Biochemist: The target is the ribonuclease P protein component from Negativicutes: MVKRFALPKCSRLCQNKSFQAVYRAGKSYANKYLVLYVLPNRTAKRQIGFAAGKRLGCAVVRNRLKRLLRESYRLHQSNLINGVDLVLVARQPLTNAGLAQVNRAFLELCAKAKIMVEKS

The starting nanobody, numbered sequentially along its chain, is: QVQLQESGGGLVQPGGSLRLSCAASGFTFRDYEMSWVRQAPGEGREWVSSINRHEGFTYYADSVKGRFTIARDNVKNTLYLLMDSLKSDDTAVYYCARLDFAMDPDSWGQGTQVTVSS

Modelled complex:
């Protein structure tokens, strides 16, 4: 009997220590809405963490922002290279934004960071 | 120990200019996004401007956009705010802040007073 295994937490950074390592050692890319941190990880995998700081609002607001970030990543993750750990952080203007704005902002930063897969 | 020390505040007339400085020590300055935050009398703290640790990325509140310029010198470990076309509404104590990875301030300076009056 072979158990099919989904590996959802292998694609996410689960602890503040992991976020801090990417923040401190990674390169950062930013626009009005987001900050993206990128750290090469010397593996064939990719992991991402999502953050929304306390000044952005109460837990309900911050959880909504994290859900928007996560959904944007899910929609575009097949277009990204592996071998990197990522942290995606919401900025204040995102509190009034929808998914379309998050998508544009995220893809802009991925292009700046040169983590989009090349199509030939 | 993280230390942030602002300077350069003072009294100016409307339309005037000031340059604020923030000397940073006790941490690797170039690794952090830095911010200016101000507090007018009787008000809460208001974000003014931030500069990403990656050079060339600066951000401004709408109330100061086009009039204020944030800059950093990673050799001198100093954050700057050049304020032009000052208005009475710009009167406040200006604080230098270091931002953590979630873009929350985790260290503050003592502040420097800017007063704009005719």
């Amino acid at each position: 009997m072979v158990k099919r295994f989904a590996l959802p937490k292998c694609s996410r950074l689960c602890q503040n220590k992991s976020f801090q390592a990417v923040y401190r050692a990674g390169k950062s890319y930013a626009n009005k809405y987001l900050v993206l941190y990128v750290l090469p990880n010397r593996t064939a995998k990719r992991q991402i963490g999502f953050a929304a700081g306390k000044r952005l609002g109460c837990a309900v607001v911050r959880n909504r922002l994290k859900r928007l970030l996560r959904e944007s990543y899910r929609l575009h993750q097949s277009n990204l290279i592996n071998g990197v750990d990522l942290v995606l952080v919401a900025r204040q203007p995102l509190t009034n934004a929808g998914l379309a704005q998050v998508n544009r902002a995220f893809l802009e930063l991925c292009a700046k960071a040169k983590i989009m897969v090349e199509k030939s | 120990q993280v230390q942030l020390q602002e300077s350069g505040g003072g009294l100016v007339q409307p339309g005037g200019s000031l340059r604020l400085s923030c000397a940073a020590s006790g941490f690797t300055f170039r690794d952090y996004e830095m911010s200016w935050v101000r507090q007018a009398p009787g008000e809460g703290r208001e974000w003014v401007s931030s500069i990403n640790r990656h050079e060339g990325f600066t951000y401004y509140a709408d109330s100061v956009k086009g009039r204020f310029t944030i800059a950093r010198d990673n050799v001198k470990n100093t954050l700057y705010l050049l304020m032009d076309s000052l208005k009475s509404d710009d009167t406040a104590v200006y604080y230098c802040a270091r931002l953590d990875f979630a873009m929350d301030p985790d260290s503050w300076g003592q502040g420097t007073q800017v007063t704009v009056s005719s």

Structural biologist: The structures, and each swap's effect on binding, are computed rather than measured.

Biochemist: What does Tyr59Met in the binder's CDR2 do to complex formation?

Structural biologist: Complex formation is predicted to be favoured, so this design becomes the incumbent. Tyrosine hydrogen-bonds to the target's Ala30 backbone and lies against Ala30, Asn31 and Arg91; methionine rests on Pro93 instead. Binder Phe57 and Phe101 gain contact with target Asn31 and Gln20 respectively, so the benefit may be indirect.

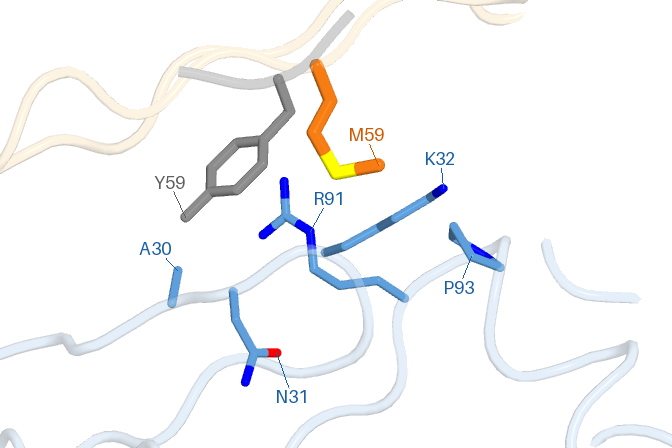
Tyr59Met, old side chain gray and new orange, with target residues including Ala30, Arg91 and Pro93 in blue. Dashes in these pictures mark polar contacts in a single prediction; the description keeps to bonds found in a majority of the models.

Biochemist: Does Glu33Arg in CDR1 leave the target bound more firmly?

Structural biologist: No, less firmly, by prediction. Glutamate forms a salt bridge with target Arg91, and its backbone hydrogen-bonds to target Tyr23. The arginine design has no reliable placement, plausibly because two positive charges now face each other.

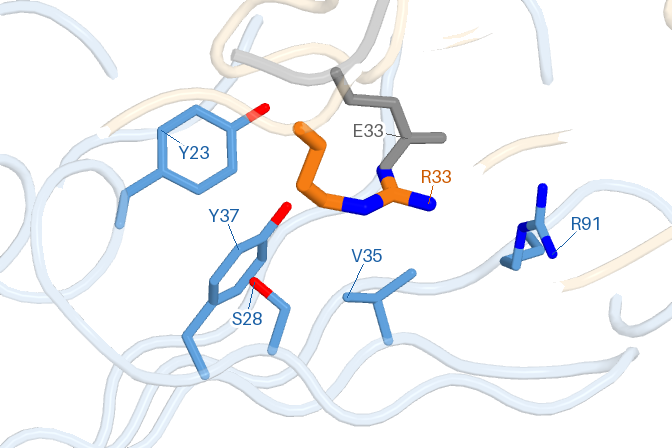
Glu33Arg with target Tyr23, Tyr37 and Arg91.

Biochemist: Does Glu33Asp improve binding?

Structural biologist: No, predicted binding is worse, and the binder's position is uncertain. Aspartate keeps the charge but is one carbon shorter, so reaching target Arg91 probably matters too. Glu33 stays.

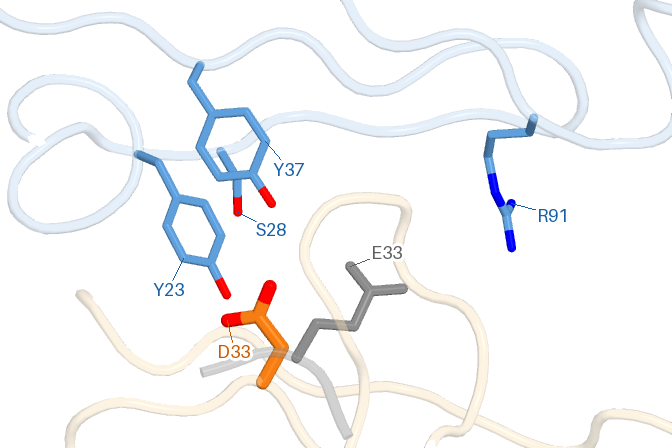
Glu33Asp with target Tyr23, Ser28 and Arg91.

Biochemist: Give me a call on Glu55Trp in CDR2: keep, cut, or indifferent?

Structural biologist: Indifferent; modelled binding is about flat, and the incumbent stands. A salt bridge to target Lys112 gives way to packing against that lysine, and binder His54 loses its hydrogen bond to target Ser28. The ring's contact may roughly offset those losses.

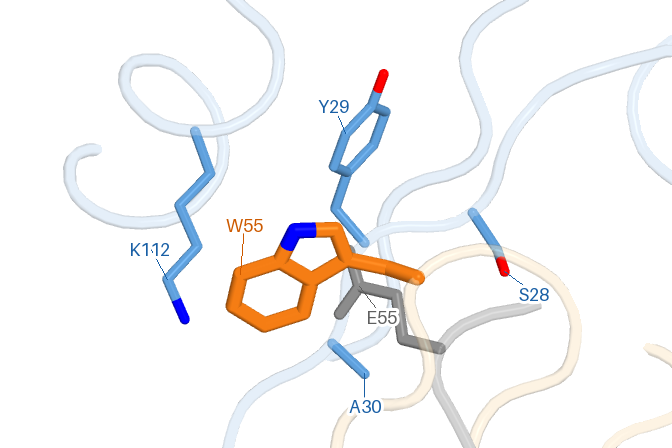
Glu55Trp with target Tyr29 and Lys112.

Biochemist: Which way does affinity move with Pro105Gln in CDR3?

Structural biologist: Sharply downward, in the prediction. Proline only grazes target Arg55, yet the glutamine design finds no dependable pose. So slight a contact doesn't explain the drop; proline's rigid ring may help shape the loop.

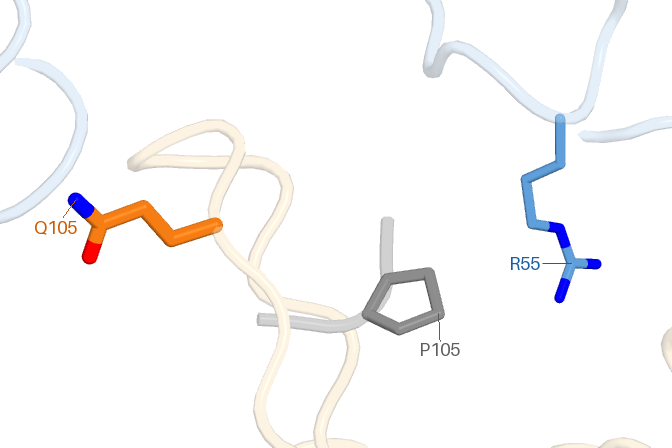
Pro105Gln laid onto the earlier design's pose, with target Arg55.

Biochemist: Does Asp100Trp in CDR3 strengthen the binder's hold?

Structural biologist: No, the computed hold is much weaker. Aspartate just brushes target Gln20 and Tyr23, and with tryptophan the complex cannot be placed with confidence. A bulky ring might crowd this spot or disturb the loop.

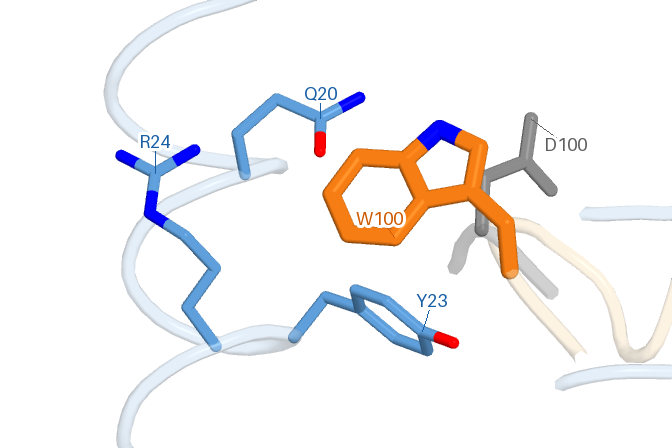
Asp100Trp with target Gln20, Tyr23 and Arg24.

Biochemist: How does Tyr32Gln/Arg53Phe/Phe101Met, spanning the three CDRs, affect complex formation?

Structural biologist: It is predicted to be strongly disfavoured. In the incumbent, Tyr32 leans on target Tyr23 and hydrogen-bonds to Arg24. Binder Arg53 hydrogen-bonds to the target backbone at Tyr23 and Gly26, which a phenylalanine side chain cannot do. Binder Phe101 nestles among target residues including Phe19, Tyr23 and Ala51. The new design lacks a trustworthy pose, and no single swap can be blamed.

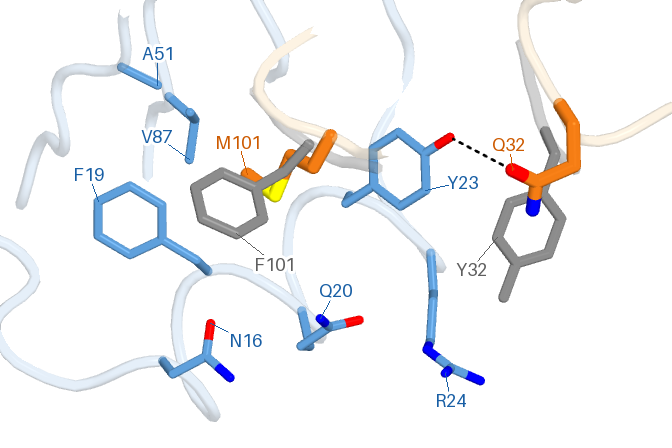
Phe101Met and Tyr32Gln with target Phe19, Tyr23 and Arg24.

Biochemist: I'm curious whether Asp31His in CDR1 holds the target more firmly than the incumbent does.

Structural biologist: No, about as firmly in the model, so it isn't carried forward. Aspartate skims target Arg24, and histidine skims Tyr23 and Arg24. Neither appears to contribute much.

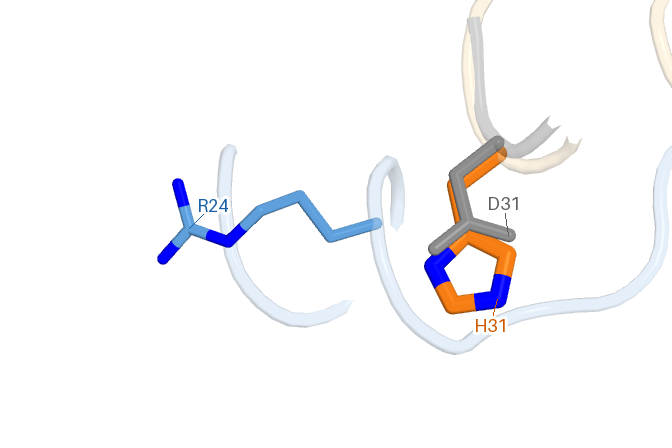
Asp31His with target Arg24.

Biochemist: Does Met103Gly in CDR3 improve binding?

Structural biologist: No, it's predicted to be roughly neutral. Methionine makes only glancing contact with target Tyr37, Arg55 and Val89, and glycine keeps just the touch on Arg55. The side chain seems dispensable in this design, though the incumbent retains it.

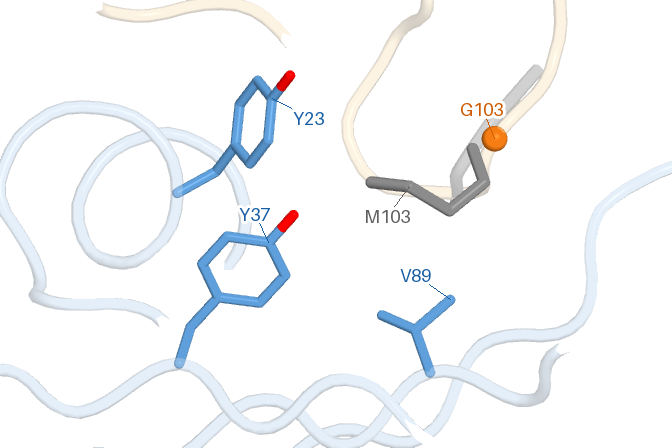
Met103Gly with target Tyr23, Tyr37 and Val89.

Biochemist: Keep, cut, or indifferent on Asp100Val?

Structural biologist: Cut; expected binding worsens, with no well-defined pose. Aspartate's faint contacts with target Gln20 and Tyr23 don't account for that. Valine is far smaller than tryptophan, so losing polarity may matter as well as adding bulk.

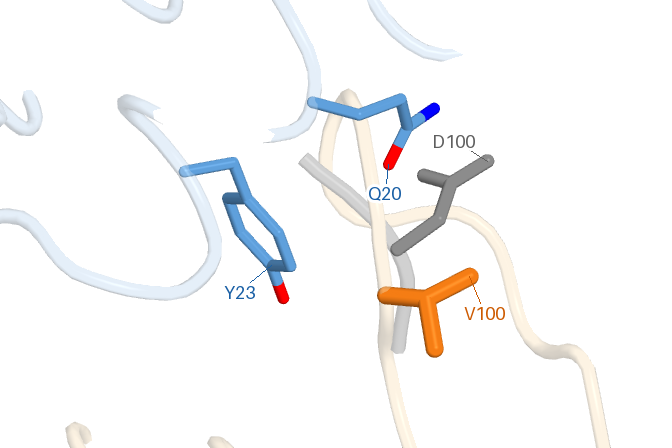
Asp100Val with target Gln20 and Tyr23.

Biochemist: Where does affinity go with Glu55Asp?

Structural biologist: Far upward, by prediction, making this the incumbent. Aspartate keeps the salt bridge to target Lys112, and adds packing against Tyr29 and a hydrogen bond to the Ala30 backbone. The shorter side chain may let CDR2 sit more snugly against that strand.

Elsewhere, binder Asn52 meets target Ala30, and binder Phe101 leaves target Phe19 while its backbone hydrogen-bonds to target Tyr37. Target Tyr23 loses packing from binder Tyr32 and a hydrogen bond with the binder's Leu99 backbone.

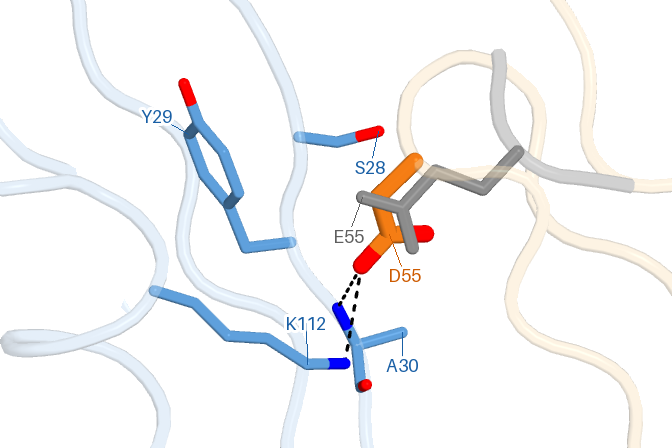
Glu55Asp with target Tyr29, Ala30 and Lys112.

Biochemist: Does Asp104Gly in CDR3 tighten the grip?

Structural biologist: No, modelled binding gets much weaker. Aspartate lies along target Gly53, Lys54 and Arg55 and hydrogen-bonds to the backbone of the latter two; glycine scarcely reaches Arg55. Binder Phe101 also loses its bond to target Tyr37, and binder Met103 its packing against target Val35. A carboxylate suits backbone amides, and this one probably anchors the loop.

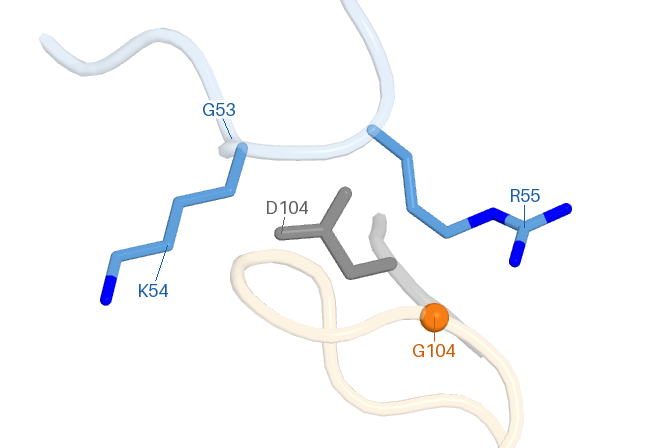
Asp104Gly with target Gly53, Lys54 and Arg55.

Biochemist: What do you predict for complex formation with Asn52Thr/His54Tyr/Asp55Tyr in CDR2?

Structural biologist: It is expected to be heavily disfavoured. The incumbent's Asn52 and His54 both hydrogen-bond to target Ser28, while its Asp55 engages target Tyr29, Ala30 and Lys112. No convincing pose emerges after the swaps. Two large rings may disrupt this polar network, but the individual effects can't be separated.

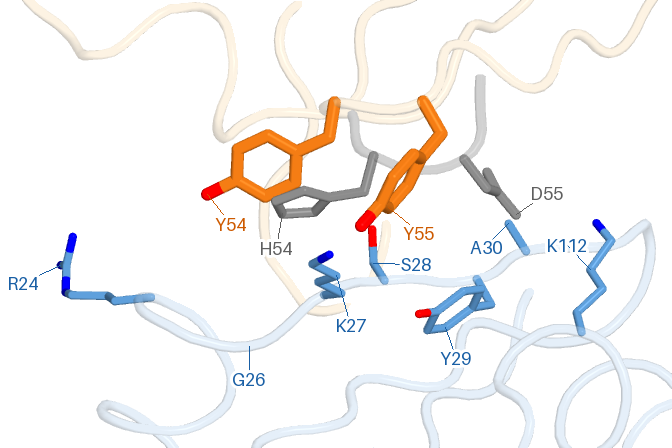
Asp55Tyr and His54Tyr laid onto the earlier design's pose, with target Ser28, Tyr29 and Lys112.

Biochemist: Is the target held more firmly with Pro105Asp?

Structural biologist: No, far less firmly, as computed. Proline rests against target Arg55, whereas aspartate makes no lasting contact despite its complementary charge. The binder shifts: its Asp100 engages target Tyr23, its Phe101 trades target Tyr23 and Tyr37 for a backbone hydrogen bond with Gly53, and its Met103 leaves target Val35. As with glutamine, this suggests proline sets the loop's shape.

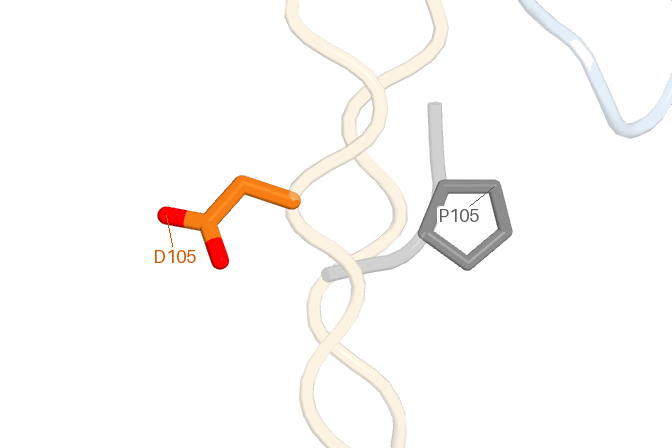
Pro105Asp, with the old binder laid onto the new pose and no target residue close enough to draw.

Biochemist: Does Phe101Leu improve binding?

Structural biologist: No, it makes predicted binding much worse. Phenylalanine sits against target Tyr23 and Arg24, with its backbone bonded to Tyr37. Leucine contacts target Phe19, Tyr23, Tyr37 and Val87 but lacks that bond. Binder Leu99 regains its backbone bond to target Tyr23, while binder His54 loses a hydrogen bond to target Ser28. The flat aromatic ring may provide a fit that hydrophobic contact alone cannot.

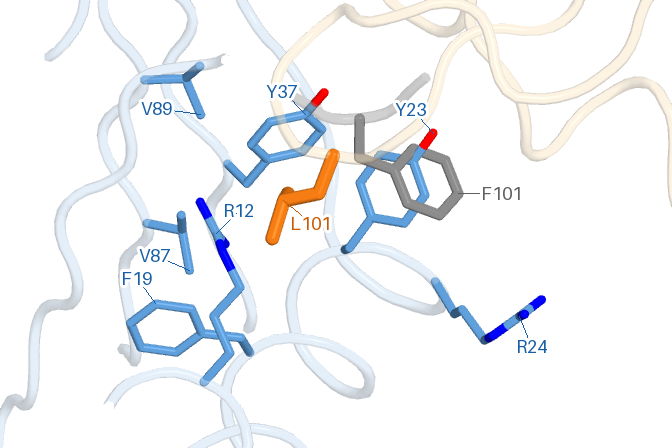
Phe101Leu with target Phe19, Tyr23, Tyr37 and Val87.

Biochemist: What's your call on Asp31Ile/Asn52Ser/Asp100Thr: keep, cut, or indifferent?

Structural biologist: Keep; predicted binding improves. Isoleucine settles against target Arg24, where aspartate has no stable contact. Serine gives up asparagine's hydrogen bonds to target Ser28 and only brushes Ala30. Neither residue at binder position 100 contacts the target steadily. Binder Tyr32 gains a hydrogen bond to target Arg24, and binder Arg53 gains packing and a hydrogen bond with target Ser28 as binder His54 loses one. The credit belongs to the swaps as a set.

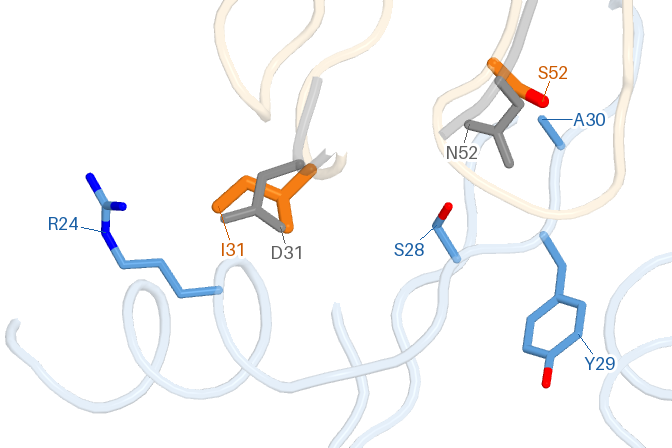
Asn52Ser and Asp31Ile with target Arg24, Ser28 and Ala30.

Biochemist: Which design is best overall?

Structural biologist: The one carrying Asp31Ile/Asn52Ser/Glu55Asp/Tyr59Met/Asp100Thr, which has a confidently modelled interface and is predicted to bind far better than the start: QVQLQESGGGLVQPGGSLRLSCAASGFTFRIYEMSWVRQAPGEGREWVSSISRHDGFTMYADSVKGRFTIARDNVKNTLYLLMDSLKSDDTAVYYCARLTFAMDPDSWGQGTQVTVSS

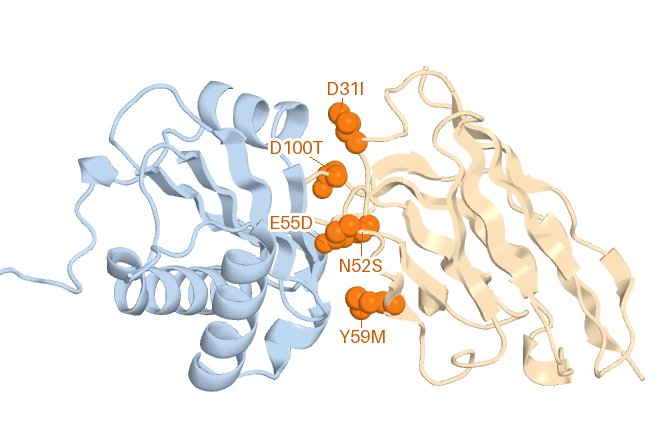
The whole final complex, target pale blue and binder pale orange, with side chains that differ from the start as orange spheres.

Biochemist: So what does this target want from a binder?

Structural biologist: The predictions favour well-placed acids on the binder: Glu33 for target Arg91, Asp104 for the target backbone at Lys54 and Arg55, and Asp55 for target Tyr29 and Ala30, although its Lys112 salt bridge is absent from the final model. They also favour aromatic Phe101 against target Tyr23 and Arg24, rigid Pro105 beside target Arg55, and methionine over tyrosine at binder position 59. Binder Tyr32, Arg53 and His54 line the target stretch from Tyr23 to Tyr29, but none is swapped alone, so their separate worth is uncertain.

The predictions argue against shortening the binder's Glu33 or reversing its charge, stripping Asp104 of its side chain, replacing Pro105, or putting leucine at 101. At binder position 100, avoid tryptophan and valine; a small polar residue appears to suit it better.